# Nanobody substitutions at the surface of a DJ-1/PfpI protein

The target is a DJ-1/PfpI domain-containing protein from Sphaerotilaceae.

Target sequence: MNTPTRTVHLYLFEGFADWEAAYAVAGINTPEFQKTPGDWQVKTVAAAGANLTRSMGGLSVMPDIRLSTLFPDDSELLILPGGAGWDKGEHMEAAKKAQEFLDAGKRVAAICGATAGLARLGVLDDRQHTSNALSYLKGVEEYAGSDRYVDEPVVSDRGLLTAGGMSALDFARAIFETLDIYEPDTLEAWYQLNKTGKSAYFAKMAQAAEGR

Starting nanobody, numbered sequentially along the chain: EVQLVESGGGVVQPGGSLRLSCAASGFDLEYRSMYWYRQAAGIERELIASILYWGNINYVDSVKGRFTISRDNSENTMYLQMNSLRAEDTGLYYCAKPYTLAVILFPDLIEELGVWGQGTLVTVSS

This is the structural model for those sequences.
């Protein structure tokens, strides 16, 4: 059994929004349609590490590692999901870790309330980005990035992916595309299948993954 | 080029044994769920055994306890050990690699979407 060489890290905390990173996690950890099956894994990371973490939907998850032991060189991407704590100014260690990733030339993907955490550190001020709404980010006192706000489901700029909380599917597509996990035709069919539920898109996805 | 090649079929008496091989090329068998199907004359292909990419093994009731599926990732080959063979086991045996999601969500697409071998004939007769 080969050990995966490419690791994506998902930040976990009490009340994280289960659905926001779920498509991404599933697609990274499931090898059958990927370009290079077996290369990729997701590891979960939390501030305290060993504490059982409850999602917004009530799922109980044990994190794999402590946030303090995560360094940019260990990772291909840090994913920050939303949750109510971001609005209260919580999770600033995770926001600072994300800044460390970006400063090191590594990737960060932030969705929903996590974008407010990045806004508090000025991370969004000089990058194109999106969120739940511009007005949501304007509620963050430190935010000075309005001129760079783009009203789209997902926005990417210089290693940072940002998304609104209702855009989990688009968020995952952008992550897979950025990491080059799937052939482009496979990824498009995957997106349409999950968006529409139509079985014809599964046939297209299977054919594209086999090179047909 | 992706290929599956079955071998090991033949004629055997009731109660006998055969070992089928499925040699895979063009992909790593380790990261795919793999399946054995059989087809008796005049009947649609029947799934009889599977080894899923995370290691789980499943059998249909009619072969459970008599057949053993296995794989050797270093040889990129899957096997089906068939013991205590019966006349009703006669048929053409296929290995296949339909995607796990196809088996779960879109079973009516398996024939069209799966990569199949050519089949190997097993005849159990006195």

Each effect described here comes from assessing a predicted interface, so structures and outcomes alike are computed rather than measured.

## 1. p.Trp54Asp

The CDR2 substitution p.Trp54Asp is predicted to impair binding greatly relative to the starting design, our first baseline. Binder Trp54 has no consistent partner on the target, yet with a small, charged aspartate in its place the nanobody cannot be positioned reliably. The contacts do not explain this loss, and the baseline stands.

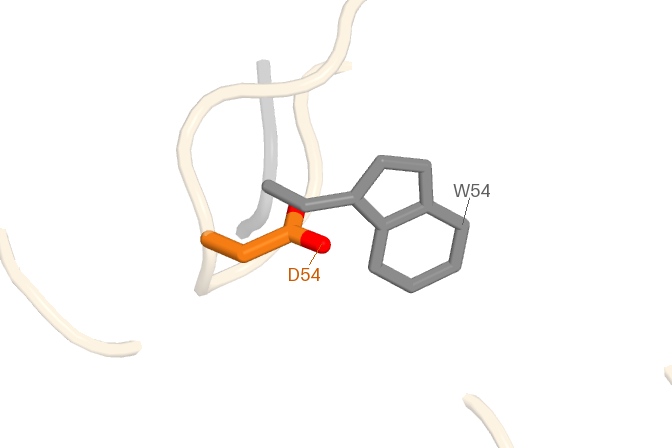
Close-up of p.Trp54Asp, with the old side chain gray and the new one orange; target residues, blue in close-ups, are too distant to appear here. Only one of the repeated predictions is pictured each time, with dashes for its possible hydrogen bonds; some don't hold up in repeat predictions, and the text doesn't count them.

## 2. p.Tyr31Ser

The CDR1 mutant p.Tyr31Ser is predicted to bind far worse. Binder Tyr31 rests against the target loop residues Pro31, Pro37 and Gly38, whereas the serine mutant has no dependable modelled position. Aromatic rings pack well against proline, and serine is probably too small to cover this patch. Tyrosine stays.

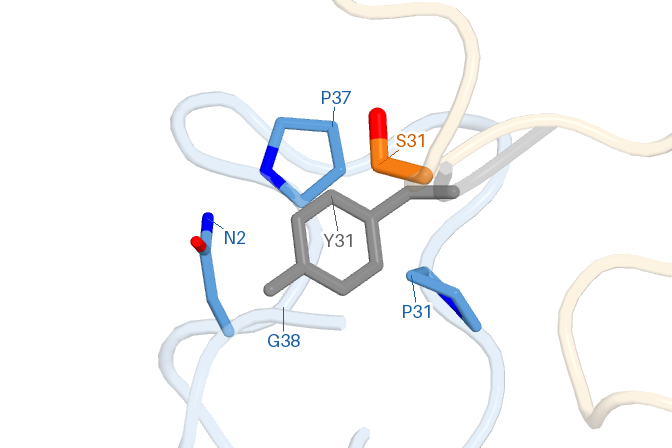
The p.Tyr31Ser substitution beside target Asn2, Pro31, Pro37 and Gly38.

## 3. p.Glu30Lys/p.Thr100Gln

Together, p.Glu30Lys/p.Thr100Gln are predicted to impair binding. Glu30 in CDR1 only grazes target Met1 and Asn2, while Thr100 in CDR3 hydrogen-bonds to target Glu32 through both backbone and side chain. The mutant's placement is too uncertain to assign new contacts. The longer glutamine may fail to reproduce threonine's bonding geometry, but the charge reversal at binder position 30 could also matter. Neither is kept.

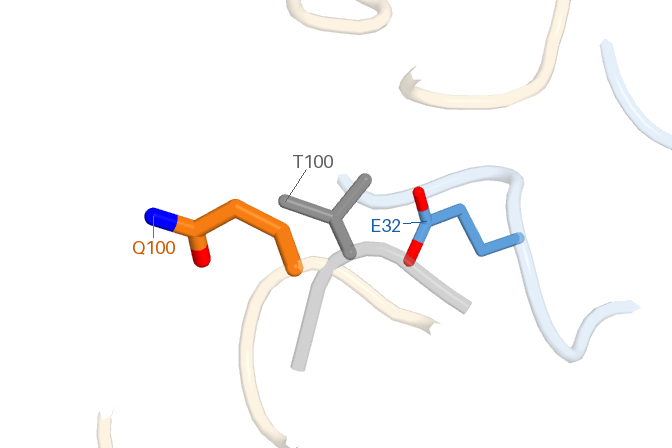
The p.Thr100Gln substitution with target Glu32.

## 4. p.Arg32Met/p.Asn56Ala

With p.Arg32Met/p.Asn56Ala, the nanobody is predicted to bind better. Arg32 in CDR1 lies against target Glu32 and forms salt bridges with it and with target Glu210. Methionine keeps the packing and gives up the bridges. In CDR2, neither Asn56 nor Ala56 engages the target consistently, but Tyr53 gains a hydrogen bond to target Thr30.

Salt bridges carry a cost, because charged groups must shed water to form them, and these may have contributed little overall. The effects of the two substitutions cannot be separated, and both enter the baseline.

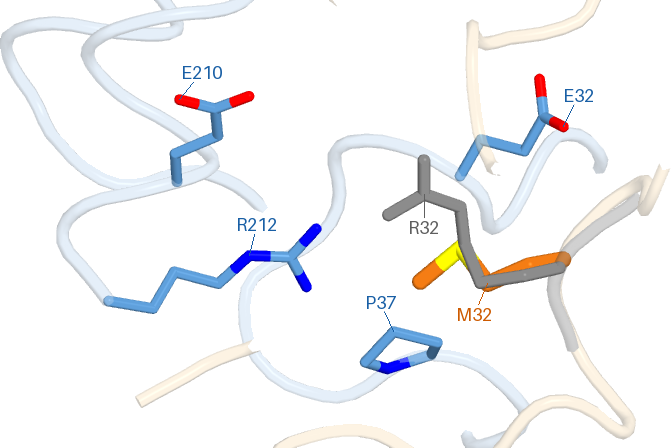
The p.Arg32Met substitution among target Glu32, Pro37, Glu210 and Arg212.

## 5. p.Tyr99Leu/p.Leu113Ile

The CDR3 pair p.Tyr99Leu/p.Leu113Ile is predicted to impair binding severely. Binder Tyr99 spans the target's loop residues Glu32 and Phe33 and its helical Ala206, while binder Leu113 meets Phe202 and Ala203 on that helix. No reliable arrangement emerges for the mutant complex.

Both replacements are hydrophobic, which suggests that shape matters here: leucine lacks tyrosine's flat ring and reach, and isoleucine branches closer to the backbone than leucine. Either could be responsible, and the baseline is unchanged.

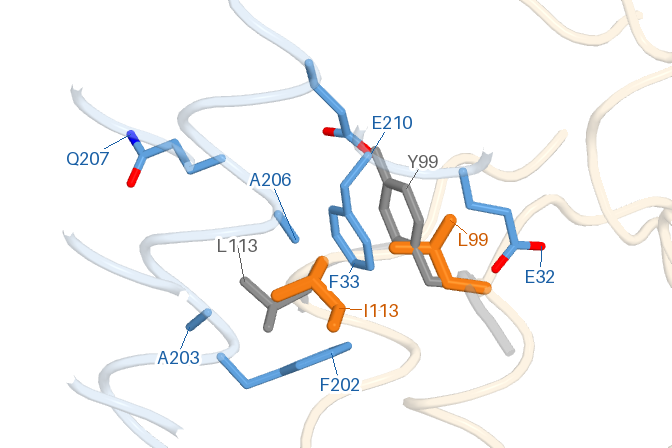
The p.Tyr99Leu/p.Leu113Ile pair with target residues including Glu32, Phe33, Phe202, Ala203 and Ala206.

## 6. p.Pro98Ile

Also in CDR3, p.Pro98Ile is predicted to improve binding. Binder Pro98 makes no lasting contact, and isoleucine merely brushes target Glu32, so direct contact explains little. Removing proline's backbone constraint may help the neighboring binder residues Tyr99 and Thr100 settle against the target. Ile98 joins the baseline.

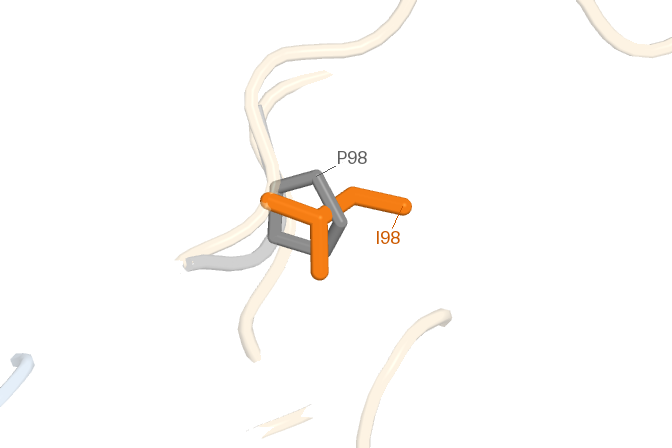
The p.Pro98Ile substitution, with no target residue near enough to be drawn.

## 7. p.Ser33Arg/p.Tyr99Met

The mutant p.Ser33Arg/p.Tyr99Met is predicted to bind much worse. In the baseline, Ser33 of CDR1 makes backbone and side-chain hydrogen bonds to target Glu32, and binder Tyr99 lies against target Glu32, Phe33 and Ala206. The mutant cannot be placed with confidence.

Although arginine complements glutamate in charge, it may be too bulky for a site that serine fits. Methionine meanwhile removes an aromatic ring, so the cause remains unresolved. Both are dropped.

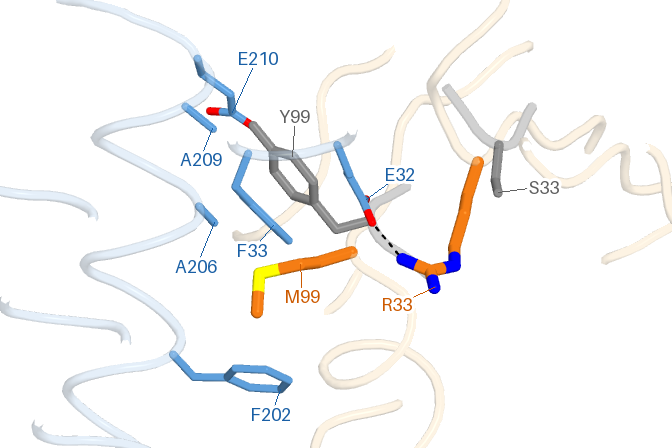
The p.Ser33Arg/p.Tyr99Met pair near target Glu32, Phe33, Phe202, Ala206, Ala209 and Glu210.

## 8. p.Ala102Leu/p.Val115Leu

Introducing p.Ala102Leu/p.Val115Leu into CDR3 is predicted to improve binding. Binder Ala102 already touches target Phe202, and leucine keeps that contact with a larger nonpolar side chain. Binder Tyr99 now reaches Phe202 as well. At binder position 115, valine's marginal contact with target Glu210 disappears with leucine.

Fuller burial of the Phe202 ring is a plausible reason for the gain, although neither substitution is tested alone. Both are carried forward.

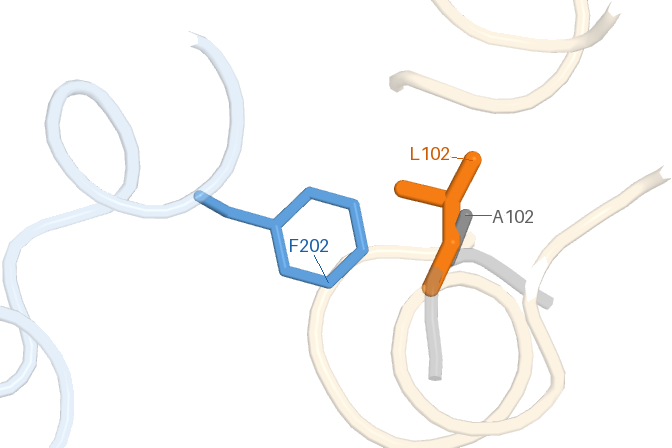
The p.Ala102Leu substitution beside target Phe202.

## 9. p.Tyr99Thr

On its own, p.Tyr99Thr is predicted to impair binding. In the current baseline, binder Tyr99 contacts target Glu32, Phe33, Phe202 and Ala206 and hydrogen-bonds to Glu210. Threonine retains the loop contacts, Glu32 and Phe33, but loses those on the helix. It has a hydroxyl too, but appears too short to connect the two parts of the site. Tyr99 is retained.

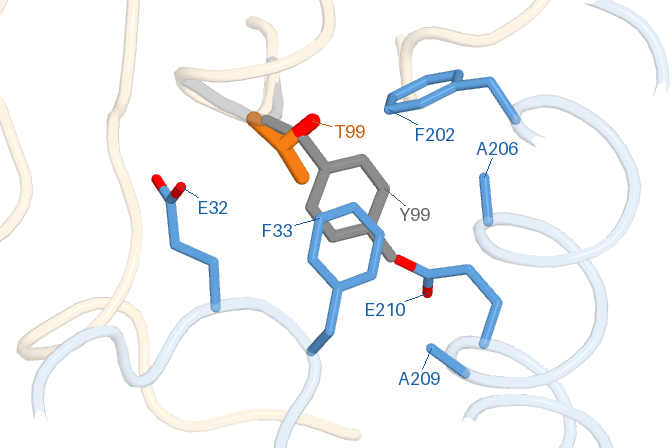
The p.Tyr99Thr substitution with target Glu32, Phe33, Phe202, Ala206, Ala209 and Glu210.

## 10. p.Phe106Leu

A nanobody carrying p.Phe106Leu is predicted to bind worse. Phe106 in CDR3 sits against target Leu193, Ser199 and Phe202. Leucine still meets Ser199 and Phe202 but no longer reaches Leu193, suggesting that a broad ring fills this largely nonpolar patch better. The baseline keeps phenylalanine.

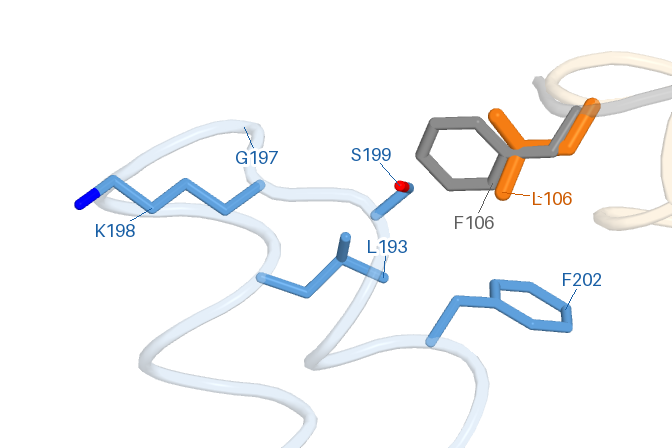
The p.Phe106Leu substitution near target Leu193, Gly197, Lys198, Ser199 and Phe202.

## 11. p.Met32Gln/p.Trp54Asp

The combination p.Met32Gln/p.Trp54Asp is predicted to leave binding about the same. Like methionine, binder Gln32 rests against target Glu32, and it adds a hydrogen bond to that residue's backbone. Binder position 54 has no stable contact before or after.

Recall that p.Trp54Asp alone causes a large predicted loss in the starting design. Glutamine may compensate, or the intervening substitutions may make the interface more tolerant. A substitution's effect can evidently depend on the surrounding sequence. The pair is not adopted.

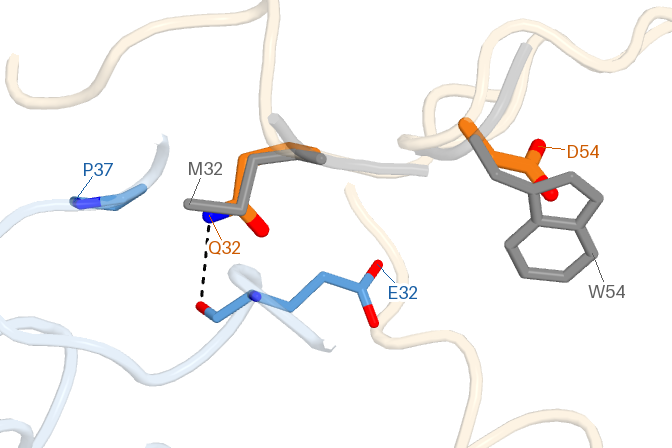
The p.Met32Gln/p.Trp54Asp pair with target Glu32 and Pro37.

## 12. p.Tyr99His/p.Leu101Lys

The CDR3 mutant p.Tyr99His/p.Leu101Lys is predicted to bind far worse. Binder His99 keeps tyrosine's contacts with target Glu32 and Phe33, but loses Phe202, Ala206 and the hydrogen bond to Glu210. Binder Lys101 lies against Phe202 as leucine does, while bringing a charge to a nonpolar surface. The shorter ring and the cost of partly burying that charge may both contribute. Neither substitution is kept.

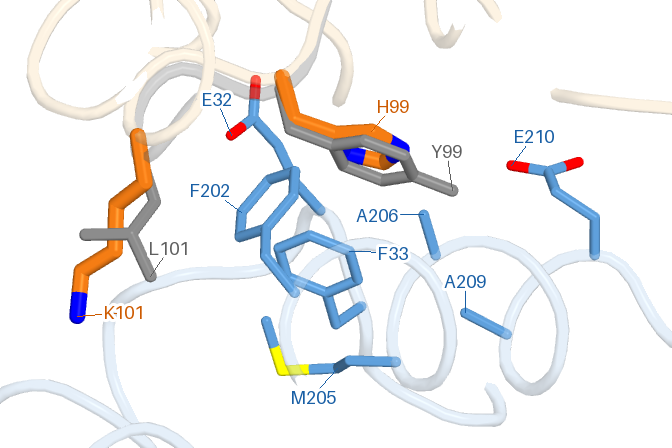
The p.Tyr99His/p.Leu101Lys pair among target residues including Glu32, Phe33, Phe202, Met205, Ala206 and Glu210.

## 13. p.Phe106Met

The substitution p.Phe106Met is predicted to impair binding sharply. Like leucine at this position, methionine keeps target Ser199 and Phe202 but loses Leu193. In addition, binder Tyr99 loses its contact with Phe202. A flexible chain may support the surrounding cluster less well than a rigid ring, so Phe106 remains.

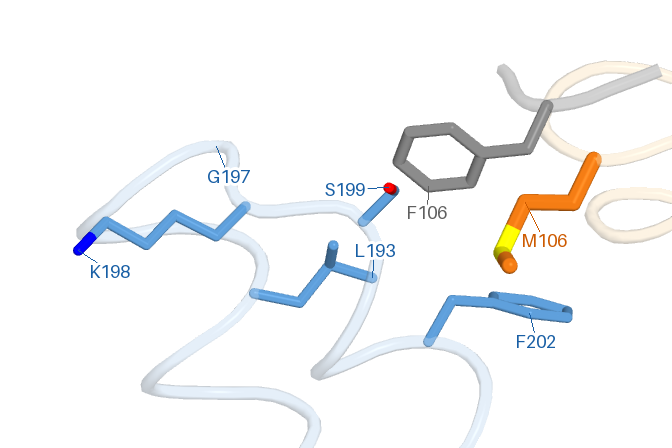
The p.Phe106Met substitution beside target Leu193, Gly197, Lys198, Ser199 and Phe202.

## 14. p.Met32His/p.Leu102Met

With p.Met32His/p.Leu102Met, the nanobody is predicted to bind worse. Each position keeps its partner: binder His32 meets target Glu32, and binder Met102 meets target Phe202. However, the contact between binder Tyr99 and Phe202 is again lost. Altered packing around that ring could explain the decline, though it cannot be assigned to either substitution. The baseline stands.

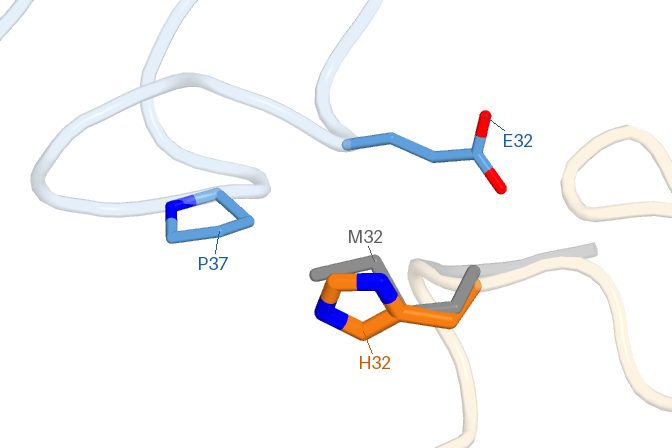
The p.Met32His substitution with target Glu32 and Pro37.

## 15. p.Asn58Ser

In CDR2, p.Asn58Ser leaves predicted binding essentially unchanged. Neither asparagine nor serine makes a persistent contact with the target, which is consistent with a neutral result. Asn58 stays.

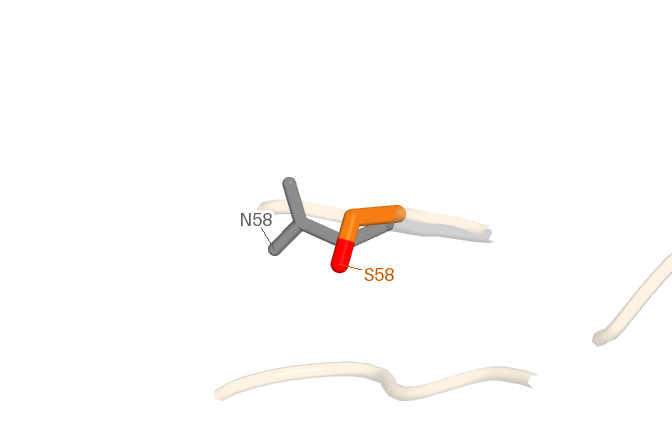
The p.Asn58Ser substitution, with no target residue close enough to show.

## The best design and what the target favors

The best variant in this series carries p.Arg32Met/p.Asn56Ala/p.Pro98Ile/p.Ala102Leu/p.Val115Leu. It is predicted to bind far better than the starting design, and its interface is modelled with moderate confidence.

Final sequence: EVQLVESGGGVVQPGGSLRLSCAASGFDLEYMSMYWYRQAAGIERELIASILYWGAINYVDSVKGRFTISRDNSENTMYLQMNSLRAEDTGLYYCAKIYTLLVILFPDLIEELGLWGQGTLVTVSS

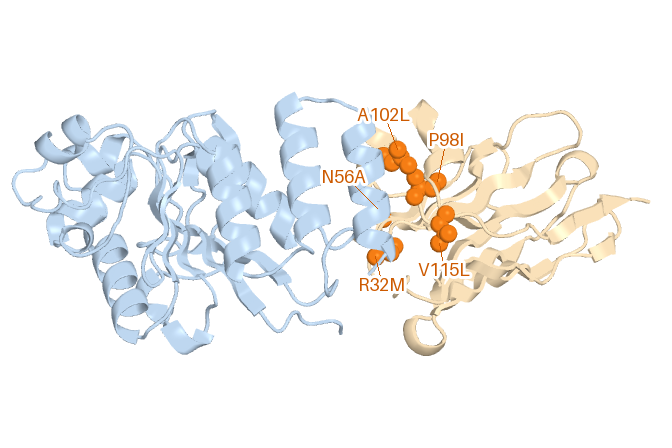
The whole final complex, with the target pale blue, the binder pale orange and the side chains that differ from the start as orange spheres.

At the target's loop, the predictions favor aromatic packing combined with small hydrogen-bonding side chains. Binder Tyr31 covers target Pro31, Pro37 and Gly38, and binder Tyr53 lies along Thr30 to Glu32. Binder Ser33 and Thr100 hydrogen-bond to target Glu32. Binder position 32 needs no positive charge, and methionine serves in the best design.

At the target's helices, the predictions favor a hydrophobic cluster around Phe202, built from binder Leu101, Leu102 and Phe106, whose ring also reaches target Leu193. Alongside it, binder Leu113 meets target Ala203, and binder Lys97 forms a salt bridge with target Glu210. Binder Tyr99 links loop and helix, a role that seems to need a long aromatic side chain with a polar tip.

The predictions argue most directly against replacing the rings at binder positions 31, 99 and 106 with smaller or more flexible side chains. Paired substitutions also suggest avoiding longer side chains at positions 33 and 100 and a charge at 101. Finally, they favor isoleucine over proline at position 98 and caution at position 54, since residues with little or no target contact can still change predicted binding.